# Antibody substitutions against a bacterial DUF4406 domain-containing protein

Target, a DUF4406 domain-containing protein from Bacteria: MLYYTLATFSKTADMIIGVAGPYSADTEAQRQANLNRLNEAAAILLAKGHIPLIGINAALPVVDAAHVPDRYQAIMDISMAVIDKCEALLLIAESRGANMERDHILAKGLPVYYSIEEIPDRKI

Starting antibody Fv, with heavy and light chains each numbered sequentially: VH: EVQLVESGGGLVQPGRSLRLSCAASGFTFSDGYAHWARQVPGKGLEWVSGIDGIEGIIEYADSVKGRFAMSRDNAKNSLYLEMNSLRTEDTALYYCAKEILVRRRRGSTWTYVWGQGTTVTVSS VL: DIQMTQSPSSLSASVGDRVTITCRASQSIYHTLSWYQQKPGKAPKLLINSAVILQSGVPPWFSGSGSGTDFTLTISSLQPEDFATYYCQQRDYLTWTFGQGTKVEIK

Predicted structure:
Amino acid sequence: MLYYTLATFSKTADMIIGVAGPYSADTEAQRQANLNRLNEAAAILLAKGHIPLIGINAALPVVDAAHVPDRYQAIMDISMAVIDKCEALLLIAESRGANMERDHILAKGLPVYYSIEEIPDRKI
Amino acid sequence: EVQLVESGGGLVQPGRSLRLSCAASGFTFSDGYAHWARQVPGKGLEWVSGIDGIEGIIEYADSVKGRFAMSRDNAKNSLYLEMNSLRTEDTALYYCAKEILVRRRRGSTWTYVWGQGTTVTVSS
Amino acid sequence: DIQMTQSPSSLSASVGDRVTITCRASQSIYHTLSWYQQKPGKAPKLLINSAVILQSGVPPWFSGSGSGTDFTLTISSLQPEDFATYYCQQRDYLTWTFGQGTKVEIK
């Protein structure tokens, strides 16, 4: 009985949650602020016992190193490939790219959360 | 029952002003996106303006930018469109629409609630 | 700017026919496409969001498919109440872009 209950607890900690929101902006300072918002939300999900993934964080170092003709398309393709592996999405704010990630997760029949408060902590 | 009801339409002369209102019932204009769209009789749908109530950002179609001012009053649960310097080409049926998050068993999805429209006729 | 090209602009069909309407985006929008139905004198009614998700209360003979740039609305067996104008729509944060519409008429 006791080990059965403990096994149930460990399964709730394995939700892989994408974190989506605005990145693009006119200034580097605003782009960095947008990344900080994503990372801060992801940090809260990590503290809740989930596994956060941010597509733009995977894309930017690659696209910055690769001299591609269509930077936006490359960023979106890489970010979407990361988001496609997620079991859920947290949308912290709408943007063109974040809405594409949201609609992708919805089209797979997977959950989208619009606030951190909607996302349960890992159960004990 | 969730409803949007537009009002304030009418017949006005070119160069005059008109204020449209959109009242919500069954939900609140709290956190989310709301829009005005219009349709010339016998023609397609045209987006007019949108508001992000959280960020306070408002966007307008090029055809109305500088002449129309959109606003929201959460206390009155209402959306407004102040239309100035009206032209004959602004003659249309005007709709308001509000994004609604619909809670599911896990996560949420989105939809839009549309009003039935209010007619604006700009004619000498 | 993303442009939405919808075709055909009109079609004639009989009750029971399979009807397909297409929408093409000028660049990839992945699954960020909606389909609306509008009958004369009525507000638009959302049929499908996220390219493929049928909305509550929409009859099961409607379906959406596609991703990227090419999308299809299918009416598998047209009913008398389905004679209407259909629009595709893309959302870019606050901006909406509608297709030109497809009028489905009685043959």

All structures and binding effects here are model predictions, and experiments might show something different.

## Light-chain loops L1 and L2

The first step was light I29F/S50R. In CDR-L1, I29 packed against target M100, while S50 in CDR-L2 lay against target D103 and hydrogen-bonded to it. The predicted effect of the pair on binding was severely detrimental, and the starting design was kept. The variant could not be placed on the target with confidence, so its contacts were unknown. Both new side chains were larger and may have crowded the target helix, but neither could be blamed individually.

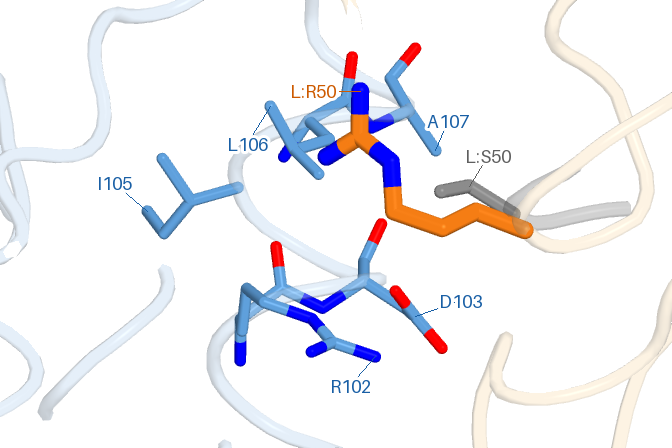
Light S50R, with the variant laid onto the earlier design's pose near target R102, D103, L106 and A107, showing the old side chain in gray, the new one in orange and target residues in blue. Each close-up shows one of several predicted models, with close polar atoms joined by dashes; the text follows the consensus of the predictions, so the two can differ.

The next step evaluated light T32R, at a CDR-L1 threonine that also touched and hydrogen-bonded to target D103. The resulting antibody was predicted to be a far looser binder than the starting design, which stayed in place. Again, no reliable binding pose emerged. Arginine can pair with aspartate, but it needs room to do so, and a site suited to a short threonine probably offered too little.

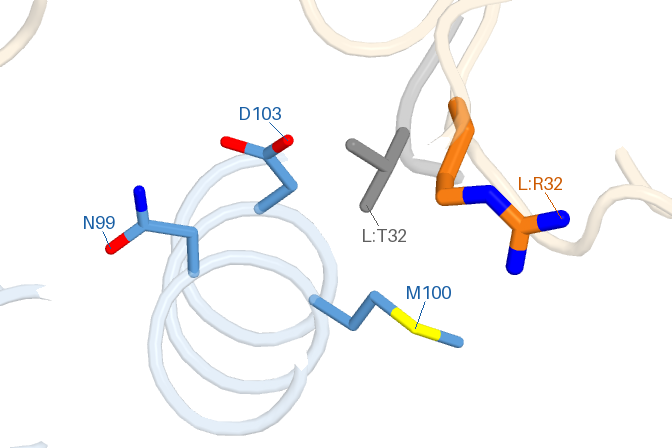
Light T32R with target N99, M100 and D103.

## The heavy-chain loops and L3

Heavy E55Q/L101I changed a CDR-H2 glutamate that formed a salt bridge with target R37 and a CDR-H3 leucine that packed against target Y114. For predicted binding, the pair was beneficial, and it was carried forward as the best design so far.

Q55 gave up the salt bridge and only grazed target P22 and E94, while I101 still rested on Y114. Elsewhere, heavy R103 gained a salt bridge with target E118, and light D92 gained one with target R96. Heavy Y33 moved its hydrogen bond from the backbone of target E94 to N99, and light T32 lost contact with target D103. A slight resettling of the interface may explain the gain, which could not be assigned to either substitution alone.

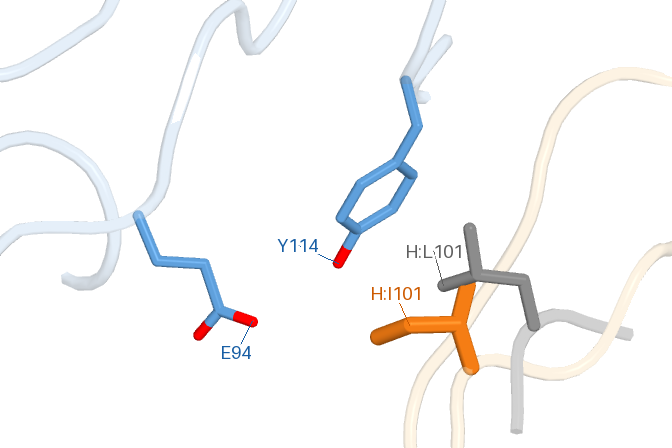
Heavy L101I with target E94 and Y114.

Heavy E99Q/light Y93G came next. In CDR-H3, E99 formed a salt bridge with target R102 but also sat near the like charge of target E94. Y93 in CDR-L3 lay against target S95 and R96. Benchmarked against the best design so far, the variant ranked lower for predicted binding and was dropped. Q99 hydrogen-bonded to E94 but lacked the bridge to R102, and G93 scarcely reached R96. Relieving the repulsion apparently did not make up for losing a charge pair and an aromatic side chain together.

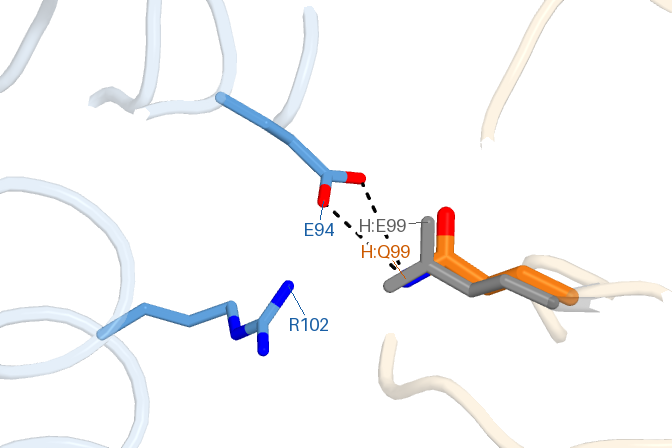
Heavy E99Q with target E94 and R102.

The following step examined heavy S108Y/light R91Y. S108 in CDR-H3 made a backbone-to-backbone hydrogen bond with target V112 and touched Y114, while R91 in CDR-L3 sat near the positive charge of target R102. Modelled binding was diminished by the pair, and neither substitution was kept.

Heavy Y108 retained the serine's contacts and added packing and a hydrogen bond with target E118. Light Y91 did likewise with target D103. However, heavy R103 lost its salt bridge with E118, and heavy Y33 lost its hydrogen bond to target N99. The new rings may have made their contacts at the expense of existing ones.

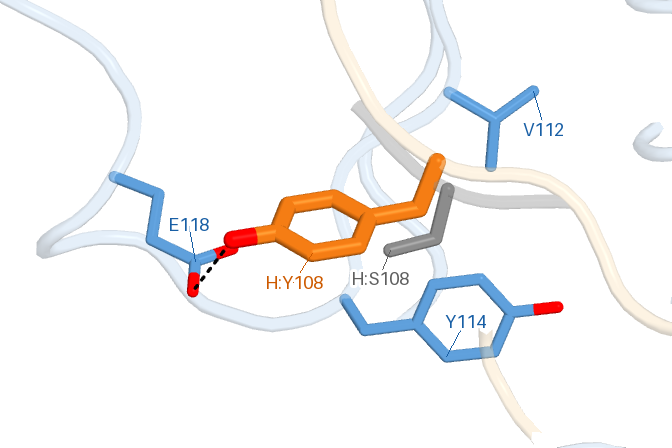
Heavy S108Y with target V112, Y114 and E118.

Heavy W110Y altered a CDR-H3 tryptophan that packed against target R102 and hydrogen-bonded to D103. In the computational screen, it was predicted to strengthen binding, and it joined E55Q/L101I in the best design so far. Y110 kept a hydrogen bond to D103 and packed against R102, D103 and L106. Light T32 left target M100 and recovered its packing and hydrogen bond with D103. The smaller ring probably fitted this stretch of helix more closely, letting both chains engage the same aspartate.

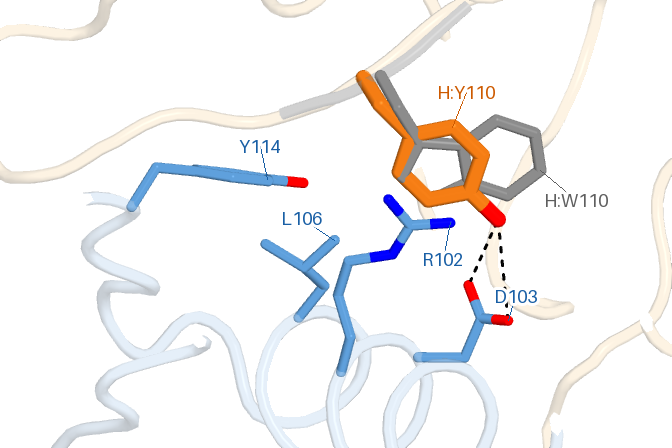
Heavy W110Y with target R102, D103, L106 and Y114.

Heavy I101L/S108Y changed two residues that touched target Y114, with S108 also bonded to the backbone of V112. The computed effect on binding was detrimental, so the best design so far was unchanged. L101 still packed against Y114, and Y108 again kept the backbone bond while reaching target E118. No notable contact was lost, so the contacts did not explain the decline.

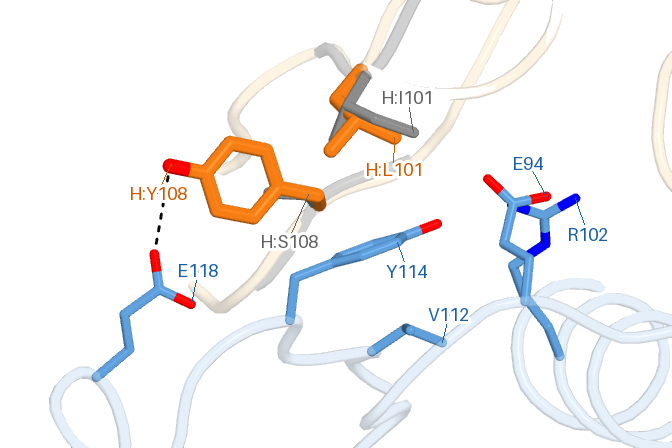
Heavy S108Y and I101L with target E94, R102, V112, Y114 and E118.

Light D92N was then evaluated at a CDR-L3 aspartate that packed against target R96 and formed a salt bridge with it. The result was predicted to be about as tight a binder as the best design so far, and it was not adopted. N92 kept the packing and replaced the salt bridge with a hydrogen bond. A neutral polar partner of similar size therefore seemed sufficient for this arginine.

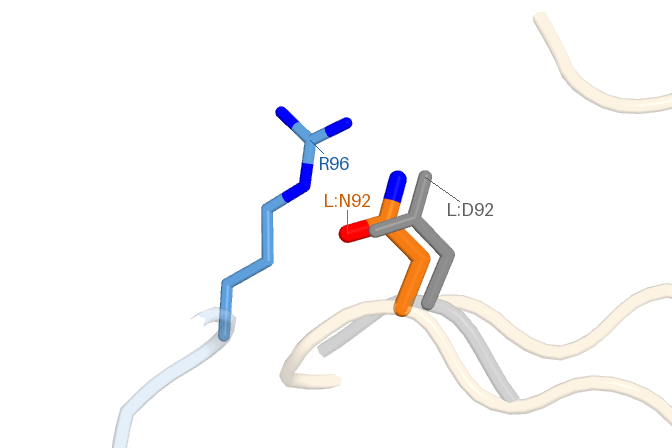
Light D92N with target R96.

Heavy S108Y/T109V changed neighbors in CDR-H3. S108 met target V112 and Y114, whereas T109 only brushed target L106. For predicted binding, the combination was very harmful, and it was discarded. Y108 made the same contacts as before, and V109 remained at the fringe of L106, leaving the large drop unexplained. Valine resembles threonine in shape but lacks its hydroxyl, which might have helped support the loop. Every variant containing S108Y had fared worse, although that substitution was never tested alone.

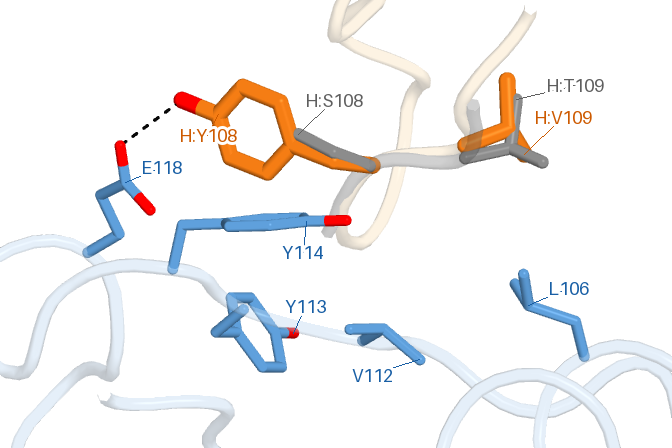
Heavy S108Y and T109V with target L106, V112, Y113, Y114 and E118.

## Around target E94 and the D103 helix

Heavy G32R/I101L changed a CDR-H1 glycine with no consistent target contact, along with the isoleucine on target Y114. Set against the best design so far, the variant ranked about equally for predicted binding and was not carried forward. R32 formed a salt bridge with target E94 and joined L101 against Y114, but it also approached the like charge of target R102. The hydrogen bonds from heavy Y33 to target N99 and from light T32 to target D103 disappeared, while heavy Y110 gained one to R102. These gains and losses plausibly cancelled.

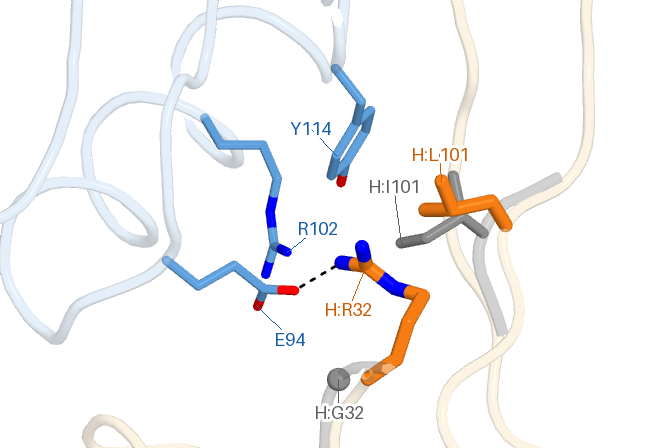
Heavy I101L and G32R with target E94, R102 and Y114.

Heavy E99M examined, by itself, the glutamate that paired with target R102 beside target E94. Predicted binding was diminished, and E99 was retained. M99 packed against target E94 and Y114 but could form no salt bridge, and light T32 lost its hydrogen bond to target D103. Together with the earlier glutamine variant, this suggested that attraction to R102 outweighed repulsion from E94.

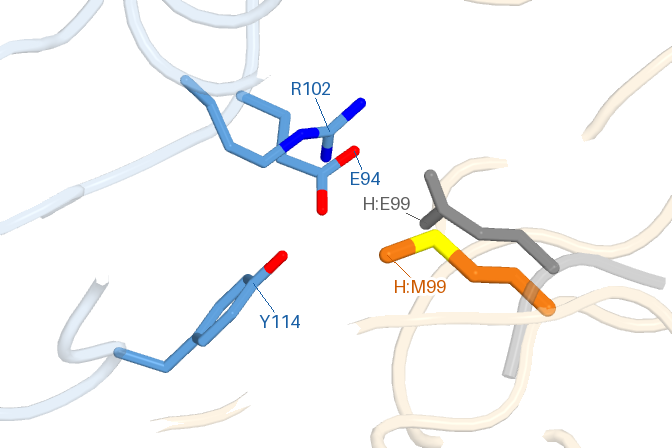
Heavy E99M with target E94, R102 and Y114.

Light S50Y returned to the serine that touched and hydrogen-bonded to target D103. The screen predicted that it would weaken binding, so the serine stayed. Y50 spread across target D103, L106 and A107 without making that hydrogen bond. Light T32 also lost its hydrogen bond to D103, and light I53 lost its packing against L106. A large side chain here probably displaced its neighbors, which would fit the earlier variant containing S50R as well.

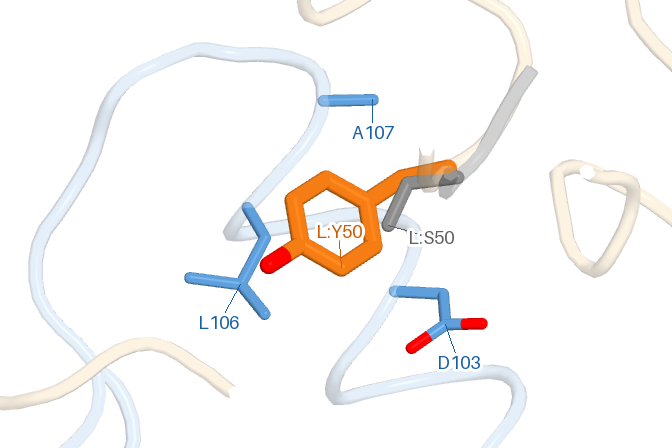
Light S50Y with target D103, L106 and A107.

Heavy Y33D/I101L replaced a CDR-H1 tyrosine that packed against target E94 and hydrogen-bonded to N99, together with the isoleucine on target Y114. The predicted effect on binding was roughly neutral, and the best design so far was kept. D33 lost the tyrosine's contacts and brought a negative charge near E94, while L101 stayed on Y114. Compensation may have come from light Y93, which now packed against target E94 and S95, and from a new hydrogen bond between heavy Y110 and target R102.

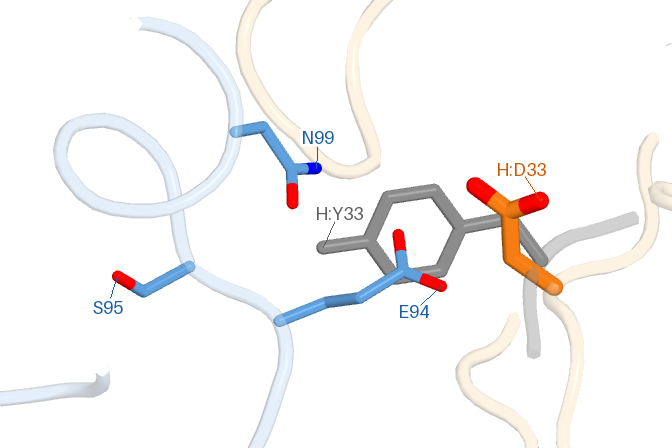
Heavy Y33D with target E94, S95 and N99.

Heavy Y110R/light I53L was evaluated next. Y110 lay against target R102, D103 and L106 and hydrogen-bonded to D103, while I53 in CDR-L2 covered target L106 and A107. The resulting antibody was predicted to be a far looser binder than the best design so far, and it was rejected.

R110 turned toward target E94 and Y114, forming a salt bridge with E94 but sitting near the positive R102. L53 touched only L106. Heavy E99 lost its bridge to R102, and heavy Y33 and light T32 lost their hydrogen bonds to the target. Disruption around R102 and D103 was a likely cause, though the two substitutions were not separated.

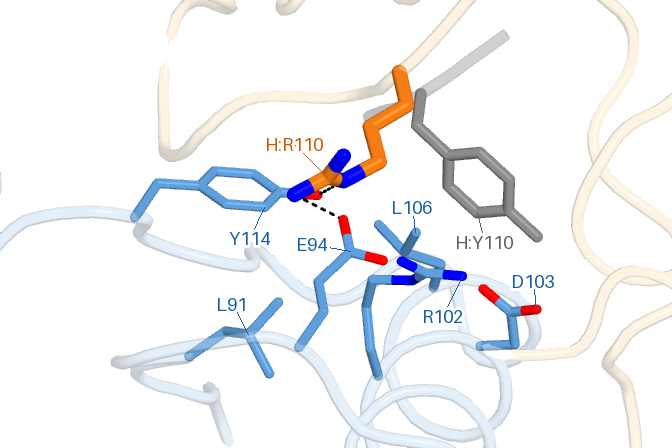
Heavy Y110R with target E94, R102, D103, L106 and Y114.

## The interface as a whole

The best design overall carried heavy E55Q/L101I/W110Y. It was predicted to bind far better than the starting antibody, with a confidently modelled interface.

Final sequence: VH: EVQLVESGGGLVQPGRSLRLSCAASGFTFSDGYAHWARQVPGKGLEWVSGIDGIQGIIEYADSVKGRFAMSRDNAKNSLYLEMNSLRTEDTALYYCAKEIIVRRRRGSTYTYVWGQGTTVTVSS VL: DIQMTQSPSSLSASVGDRVTITCRASQSIYHTLSWYQQKPGKAPKLLINSAVILQSGVPPWFSGSGSGTDFTLTISSLQPEDFATYYCQQRDYLTWTFGQGTKVEIK

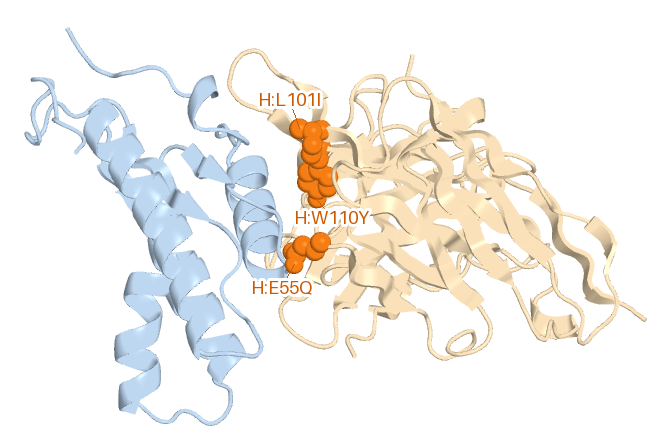
The whole final complex, with the target in pale blue, the antibody in pale orange and the side chains that differ from the start as orange spheres.

The predictions favored a close fit to the target helix bearing R102, D103 and L106. This meant tyrosine at heavy 110, a negative charge at heavy 99 for R102, and small hydroxyl-bearing residues at light 32 and 50 for D103. Light Y30 contacted target Q73, M76, D77, M80 and M100, and light H31 and V52 lay against the D103 helix, but these were never varied.

Around that center, the favored design had a branched aliphatic residue at heavy 101 against target Y114, heavy S108 along the backbone of target V112, and heavy R103 paired with target E118. Target R96 accepted either aspartate or asparagine at light 92, and the salt bridge from heavy 55 to target R37 appeared dispensable.

The predictions argued against bulky residues at light 32 and 50, against neutralizing heavy 99, and, in the combinations tested, against tyrosine at heavy 108 or arginine at heavy 110. Adding a contact mattered less than preserving the arrangement around target R102 and D103.